# Reading an antibody interface one substitution at a time

The target is a DUF721 domain-containing protein from Flavobacteriales.

Target sequence: MSKRNSNQTTLKEAIDRLLQAYKLKGKMQELDIVSSWEQIMGRTIAKRTKDLYIKDKVLVVKLDSSVLREELQMGKSKIIELINQHAGEEVVNEIILK

Starting antibody, heavy and light variable domains, each numbered sequentially from its first residue: VH: QVHLQQSGAELMKPGASVKISCKATGYSFNNQYMEWVKQRPGHGLEWLGEIHPALNIKHYNEKFKGKATFTTDTSSNTAYMQLSSLTSEDSAVYYCSRYYVKDEDYYWGQGTSVTVSS VL: DIVMTQATPSIPVTPGESVSISCRSNKSLLDKNGINDLYWFLQRPGQSPRLLIFRASNRASGVPDRFSGSGSGTAFTLRISRVEAADVGIYFCLQTLELPLTFGAGTKLELK

This is the structural model for those sequences.
């Protein structure tokens, strides 16, 4: 069946382009969340945040305050909701506090 | 358009408690900190602290911890500050305020005057 | 706590003059990103404070360009060119680098 490569290749190429465009959009939204961390969480938490990044929809937050880590741990689901509301779609589905 | 509407002036006796309200309109109340500030003649402006309505995270100026208590009612978009065990030192104008980093704006309520009779 | 000092409690001015208001901190207000966490407010008689300048040098929305902020680290200046009657009031600086947030004592601008 020599035909499979022509039609399946064309569909595969279209799907690949859509996936690449979606990945780029997702990366831009991740960068927007990181750059907007103070707006989302406020100055107090932002100033205590030593490092912040998103990988595979996991937000990693490094804090220099154990009290703030405990507070944020108890509110993880609400933090995820706030972040995704800011983004307008699901960008984060898990938080790791360090 | 952002607006912070505070409750009216209060005349109080020493030892009593008072609760000041701040109703927010024109922005997403649940997702932003509300701050509280005290203004007394001769003492300038003093930051009392802040509360995040959705997360219920509170940060108090240590000087006012135990004096001021912050709460919110997210169904009515209203922040509250309670002052306990009032003394003449608590006579002041109290403001609610909100900083919004995206627009780089501070919005302030009109202020609530609390007078504690000596 | 970070101490904010406005050494001049009052400045008398004539409309049309230029004036500078000073604010100093006992600790550098540069944050880890190189941004000065310093804000300027005006409180006109009988009114709530209004933001003029954020992050030391940026004018807030709707603030006339005759207001400008400068300085870095521990020393900051608010300059007002061509003072108008509406500029009368008390000018406060605020640091947001550390909790508790702290204000300067204020500098009152008065017409002669």
């Amino acid at each position: 069946m020599s035909k499979r490569n022509s039609n399946q290749t064309t569909l595969k190429e279209a799907i690949d382009r859509l996936l690449q465009a979606y990945k780029l959009k997702g990366k831009m939204q991740e960068l927007d969340i990181v750059s907007s961390w103070e707006q989302i969480m406020g100055r107090t938490i932002a100033k205590r945040t030593k490092d912040l990044y998103i990988k595979d929809k996991v937000l990693v937050v490094k804090l220099d305050s154990s009290v703030l880590r405990e507070e944020l741990q108890m509110g993880k689901s609400k933090i995820i909701e706030l972040i995704n509301q800011h983004a307008g779609e699901e960008v984060v589905n898990e938080i790791i506090l360090k | 358009q952002v607006h912070l509407q505070q409750s009216g002036a209060e005349l109080m006796k020493p030892g009593a408690s008072v609760k000041i309200s701040c109703k927010a309109t024109g922005y997403s109340f649940n997702n932003q900190y509300m701050e509280w500030v005290k203004q007394r003649p001769g003492h300038g402006l003093e930051w009392l602290g802040e509360i995040h309505p959705a997360l219920n995270i509170k940060h108090y100026n240590e000087k006012f911890k135990g004096k001021a208590t912050f709460t919110t009612d997210t169904s009515s978009n209203t922040a509250y500050m309670q002052l306990s065990s009032l003394t003449s030192e608590d006579s002041a104008v109290y403001y609610c305020s909100r900083y919004y980093v995206k627009d780089e704006d501070y919005y302030w309520g009109q202020g609530t005057s609390v007078t504690v009779s000596s | 706590d970070i101490v904010m000092t406005q050494a001049t409690p009052s400045i008398p001015v004539t409309p049309g003059e230029s004036v500078s208001i000073s604010c100093r901190s006992n600790k550098s207000l540069l944050d880890k990103n190189g941004i000065n966490d310093l804000y300027w407010f005006l409180q006109r008689p009988g009114q709530s404070p209004r933001l003029l300048i954020f992050r030391a040098s940026n004018r807030a929305s709707g603030v006339p360009d005759r207001f400008s902020g400068s300085g870095s680290g521990t020393a900051f200046t608010l300059r007002i060119s061509r003072v108008e009657a509406a500029d009368v009031g008390i000018y406060f600086c605020l640091q947001t680098l550390e909790l508790p947030l702290t204000f300067g004592a204020g500098t009152k601008l008065e017409l002669k």

The structures and the changes in binding described here are a computational model's predictions; none of them has been measured.

1. What happens when heavy-chain isoleucine 57 to arginine is combined with heavy-chain lysine 102 to leucine? The pair ranks far lower than the starting design, which remains the reference. Ile57 lightly touches the target's Ile45, Glu71 and Leu72, while Lys102 rests against the target's Gln39. Neither new side chain is placed with confidence. The bulk and charge of arginine may sit poorly beside Ile45 and Leu72, but the pair cannot be separated.

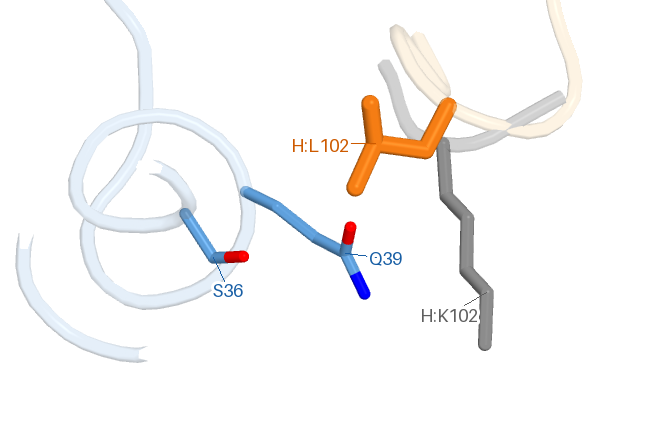
Heavy-chain lysine 102 to leucine, laid onto the earlier design's pose, with target Ser36 and Gln39; the old side chain is gray, the new one orange and the target's residues blue. Each close-up shows one of several predicted models, with close polar atoms joined by dashes; the text goes by what most predictions agree on, which may be fewer bonds.

2. Can a nonpolar side chain stand in for an acidic one in the substitution heavy-chain glutamate 50 to leucine? By the score, the variant is far inferior, and the reference is unchanged. Glu50 hydrogen-bonds to the target's Thr44. Leucine's side chain cannot form such a bond, and the model finds no settled position for it. Losing that polar partner is a likely reason for the drop.

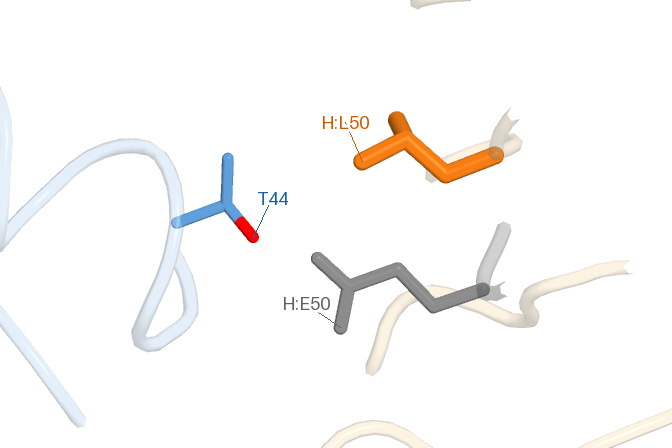
Heavy-chain glutamate 50 to leucine, with target Thr44.

3. Does an aromatic ring matter at heavy-chain position 106, where the substitution is tyrosine 106 to glutamine? The predicted ranking hardly moves, so the reference stays. Tyr106 hydrogen-bonds to the target's Arg43, whereas Gln106 keeps no lasting contact with the target. It seems that this one bond adds little to the prediction in this design.

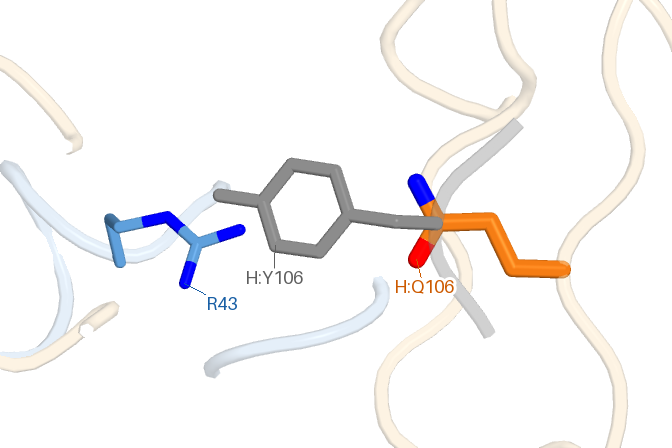
Heavy-chain tyrosine 106 to glutamine, with target Arg43.

4. How does the design respond to heavy-chain tyrosine 99 to asparagine together with light-chain aspartate 37 to proline? The modelled interface deteriorates, and the reference is kept. Tyr99 lies against the target's Arg43, and Asp37 forms a salt bridge with the target's Lys47. Both replacements are poorly resolved in the model. Proline carries no charge to pair with Lys47, which may contribute, though the loss cannot be divided between the two.

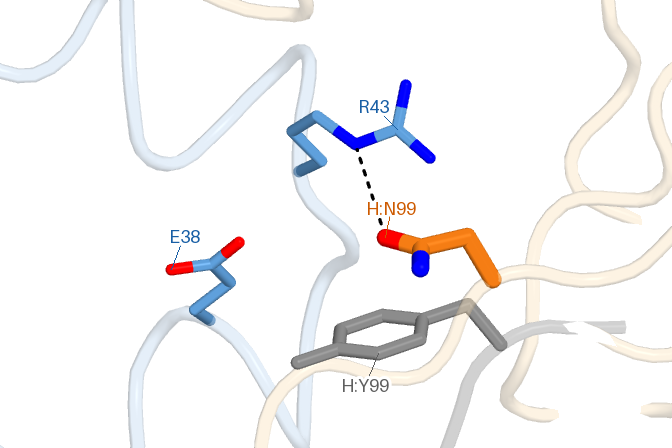
Heavy-chain tyrosine 99 to asparagine, with target Glu38 and Arg43.

5. What do heavy-chain glutamate 104 to histidine and light-chain lysine 32 to phenylalanine do together? They are predicted to improve binding, and the double variant becomes the reference. Position 104 has no steady target contact before or after. Lys32 grazes the target's Ala46 and Thr49; Phe32 grazes Lys50 instead. Elsewhere, the side chains of heavy-chain Gln32 and His52 gain hydrogen bonds to the backbone of the target's Gln39 and Met41, and heavy-chain His59 gains one to Glu71. Removing a positive charge near Lys50 may help, but the two substitutions were not tested apart.

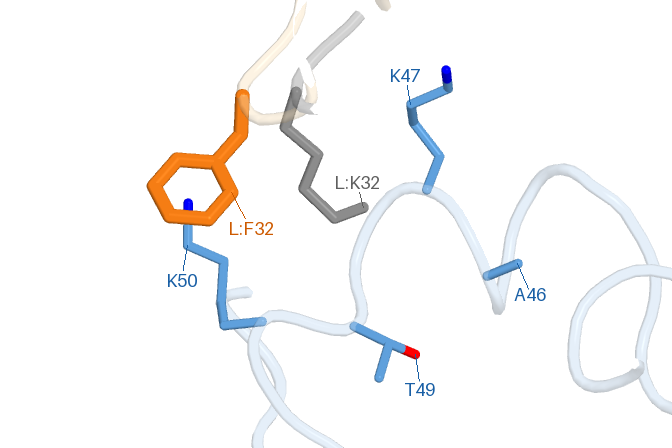
Light-chain lysine 32 to phenylalanine, with target Ala46, Lys47, Thr49 and Lys50.

6. Is a slightly smaller side chain enough at heavy-chain position 57, with isoleucine 57 to valine? The variant ranks lower, so the reference does not change. Both side chains pack against the target's Glu71. Around them, His59 exchanges its hydrogen bond to Glu71 for packing on Thr44, Val101 gains contact with Gln39, and the backbone of light-chain Leu97 loses a hydrogen bond to Arg48. Valine's smaller size may fill the site less well.

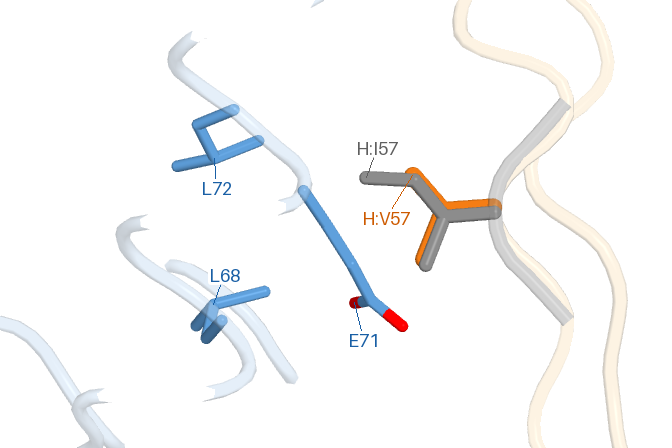
Heavy-chain isoleucine 57 to valine, with target Leu68, Glu71 and Leu72.

7. And if position 57 shrinks further, with heavy-chain isoleucine 57 to alanine alongside light-chain aspartate 37 to glycine? By the score this pair is far inferior; the reference holds. Ile57's packing on the target's Glu71 and Asp37's salt bridge with Lys47 both give way to side chains without a confident placement. Lost bulk and lost negative charge are both plausible causes, and the pair does not show which weighs more.

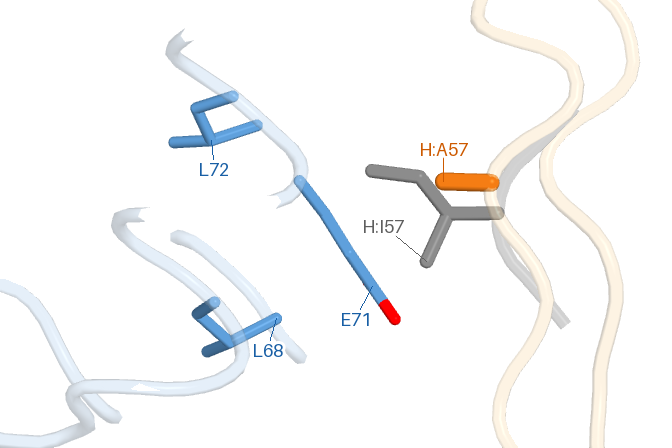
Heavy-chain isoleucine 57 to alanine, with target Leu68, Glu71 and Leu72.

8. What follows from heavy-chain tyrosine 33 to phenylalanine with light-chain leucine 101 to methionine? The modelled interface improves by a large margin, and this design is the new reference. Tyr33 packs on the target's Thr44 and Ile45; Phe33 packs on Met41, Gly42 and Ile45. Met101, like Leu101, makes only slight contact with Arg43, now reaching Thr44 as well. Light-chain Asp37 also gains packing on Lys47. Phenylalanine, lacking a hydroxyl, may suit the nonpolar Met41 and Ile45, but credit belongs to the pair.

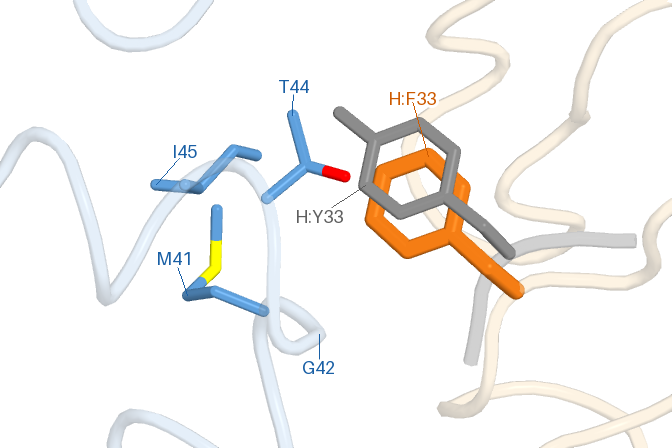
Heavy-chain tyrosine 33 to phenylalanine, with target Met41, Gly42, Thr44 and Ile45.

9. Would a larger, aromatic side chain change matters in heavy-chain valine 101 to tyrosine? The ranking is about level, and the reference carries on. Tyr101 keeps Val101's packing on the target's Glu38 and Gln39 and adds a hydrogen bond to Gln39. Meanwhile light-chain Arg55 loses its salt bridge with Glu38. The gain and the loss may offset each other.

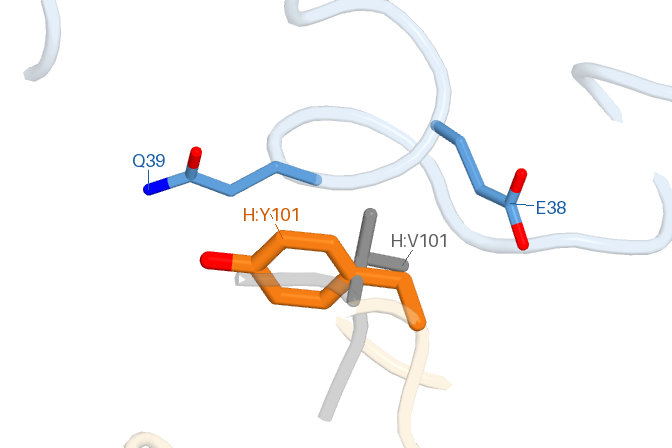
Heavy-chain valine 101 to tyrosine, with target Glu38 and Gln39.

10. How do heavy-chain tyrosine 100 to phenylalanine and light-chain tyrosine 39 to arginine fare as a pair? They are predicted to impair binding severely, so the reference stands. Position 100 lacks steady target contact either way. Tyr39 hydrogen-bonds to the target's Arg43; Arg39 instead places a like charge close to it. Heavy-chain Tyr99 and Tyr106 also lose their contacts with Arg43, and Gln32 loses its bond to the backbone of Gln39, despite new packing by Asn31 on Leu82 and His59 on Thr44. Charge repulsion is a reasonable inference, though not an isolated one.

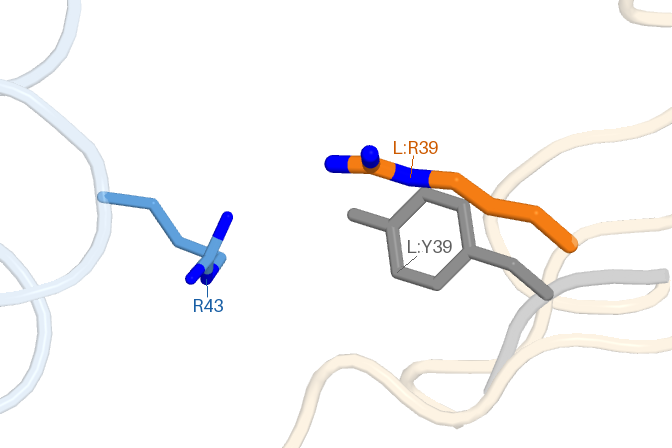
Light-chain tyrosine 39 to arginine, with target Arg43.

11. What if four positions change at once: heavy-chain leucine 55 to asparagine and tyrosine 100 to valine, light-chain phenylalanine 32 to tyrosine and threonine 96 to glutamate? The combination ranks far lower, and the reference is retained. Leu55 packs on the target's Met41, Lys78 and Ile79, Phe32 on Lys47 and Lys50, and Thr96 on Arg43, while Tyr100 has no steady contact. None of the four replacements is confidently placed. Polar asparagine may be a poor substitute for leucine beside Met41 and Ile79, but no single culprit can be named.

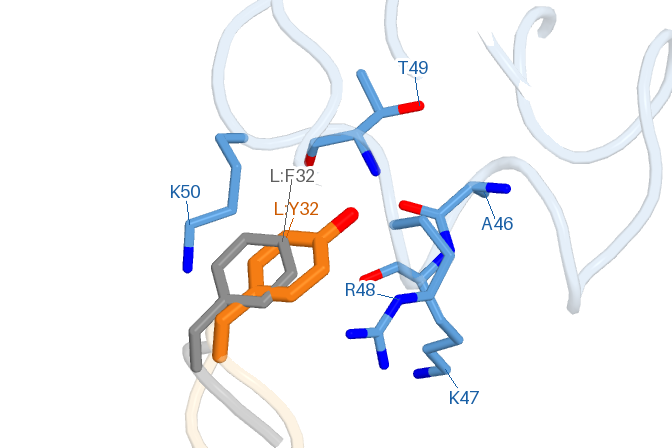
Light-chain phenylalanine 32 to tyrosine, laid onto the earlier design's pose, with target Ala46, Lys47, Arg48, Thr49 and Lys50.

12. Can heavy-chain asparagine 31 to leucine and light-chain leucine 99 to lysine work together? By the score they are far inferior, leaving the reference as it was. Leu31 packs on the target's Leu82, where Asn31 only brushes Gln39, Ile40 and Leu82. Lys99 still packs on Thr44, as Leu99 does. Heavy-chain Gln32 gains contact with Gly42, and light-chain Asp37 loses its packing on Lys47. These contacts do not account for so large a drop.

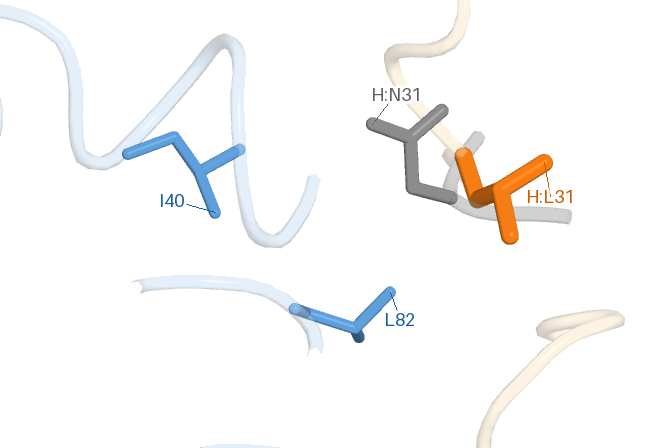
Heavy-chain asparagine 31 to leucine, with target Ile40 and Leu82.

13. What does reversing a charge do in heavy-chain lysine 102 to glutamate? This single substitution ranks higher and becomes the reference. Lys102 only skims the target's Gln39, whereas Glu102 packs against it. The backbone of heavy-chain Asn31 also gains a hydrogen bond with the backbone of Gly42. A shorter polar side chain may suit polar Gln39 better.

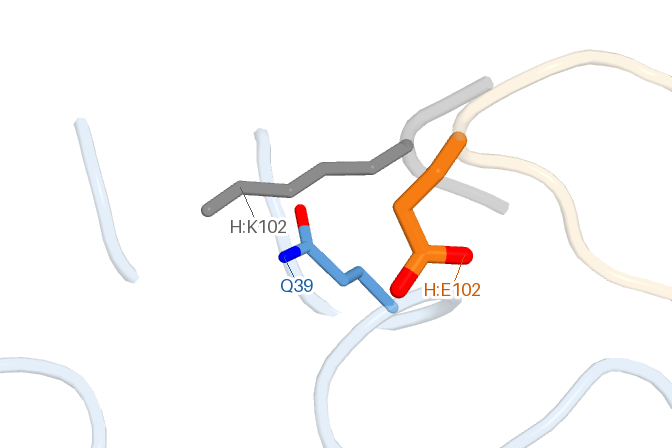
Heavy-chain lysine 102 to glutamate, with target Gln39.

14. How do four heavy-chain substitutions combine: asparagine 31 to isoleucine, glutamine 32 to glycine, tyrosine 100 to aspartate and glutamate 102 to threonine? The set is superior by the score and is carried forward as the reference. Asn31 gives up its hydrogen bonds to the backbone of the target's Gln39, Ile40 and Gly42, and Ile31 packs on Gln39 and Ile40. Gln32's side-chain bond to the backbone of Gln39 is replaced by backbone-to-backbone bonds from Gly32 to Gln39 and Ile40. Position 100 still has no steady contact, and Thr102 keeps the packing on Gln39. Nearby, Phe33 adds contact with Gly42, while His52 packs on Met41 and shifts its hydrogen bond from the backbone of Met41 to that of Ile40. Nonpolar contact by Ile31 may help, but the four are not separated.

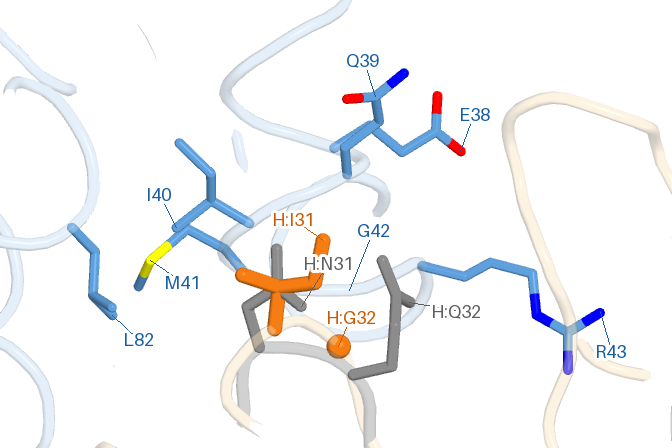
Heavy-chain asparagine 31 to isoleucine and glutamine 32 to glycine, with target Glu38, Gln39, Ile40, Met41, Gly42, Arg43 and Leu82.

15. What becomes of the interface with heavy-chain tyrosine 106 to tryptophan and light-chain aspartate 37 to lysine? It deteriorates greatly in the model, and the reference remains in place. Tyr106 packs on and hydrogen-bonds to the target's Arg43, and Asp37 packs on and forms a salt bridge with Lys47; neither replacement keeps a steady contact. Heavy-chain His59 swaps its bond to Glu71 for packing on Thr44, and light-chain Asp31 and Phe32 lose their packing on Lys47 and Lys50. Lysine facing Lys47 probably adds repulsion, though tryptophan's share is unknown.

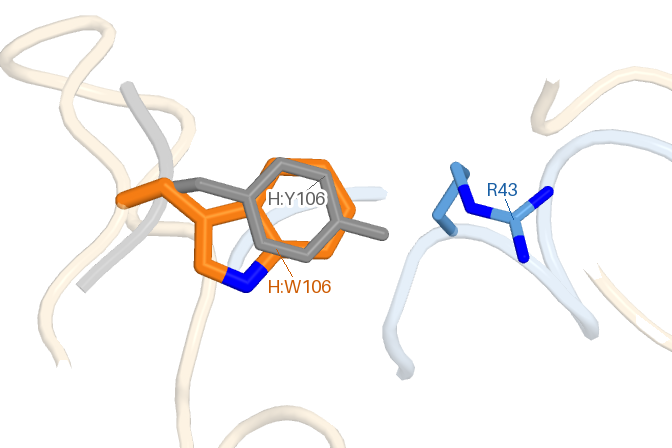
Heavy-chain tyrosine 106 to tryptophan, with target Arg43.

The overall best is the design from step 14, which ranks far higher than the starting antibody.

Final antibody, heavy and light variable domains: VH: QVHLQQSGAELMKPGASVKISCKATGYSFNIGFMEWVKQRPGHGLEWLGEIHPALNIKHYNEKFKGKATFTTDTSSNTAYMQLSSLTSEDSAVYYCSRYDVTDHDYYWGQGTSVTVSS VL: DIVMTQATPSIPVTPGESVSISCRSNKSLLDFNGINDLYWFLQRPGQSPRLLIFRASNRASGVPDRFSGSGSGTAFTLRISRVEAADVGIYFCLQTLELPMTFGAGTKLELK

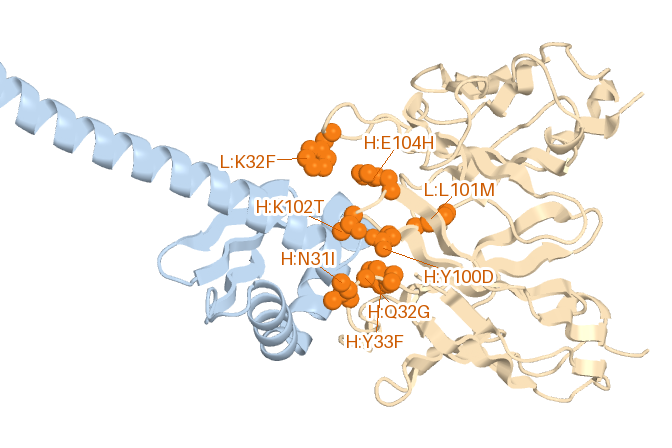
The whole final complex, with the target in pale blue, the binder in pale orange and the side chains that differ from the start as orange spheres.

What does this target want from a binder? The predictions favor acidic side chains facing its basic residues. Light-chain Asp37 pairs with Lys47, and all three of its replacements ranked lower, though always with a partner substitution. Heavy-chain Glu35 pairs with Arg43 but was never varied. Heavy-chain Glu50 has the clearest support of the polar contacts: leucine alone was far inferior there.

Nonpolar bulk also counts. Heavy-chain position 57 favors isoleucine, since even valine alone ranked lower. Phenylalanine at heavy-chain 33 belongs to the pair with the largest gain, and isoleucine at 31 to a successful group. Leu55 lies against Met41, Lys78 and Ile79, but was tested only within a failed group of four.

Beside Gln39, heavy-chain position 102 favors glutamate over lysine, and threonine is accepted as part of a group. Position 101 tolerates valine or tyrosine. Position 106 tolerated glutamine in the starting design; tryptophan failed only in company.

The main thing to avoid is new positive charge near Arg43 and Lys47: light-chain Arg39, Lys99 and Lys37 all appeared in far inferior pairs. That pattern is suggestive, not proven, because none was tried alone.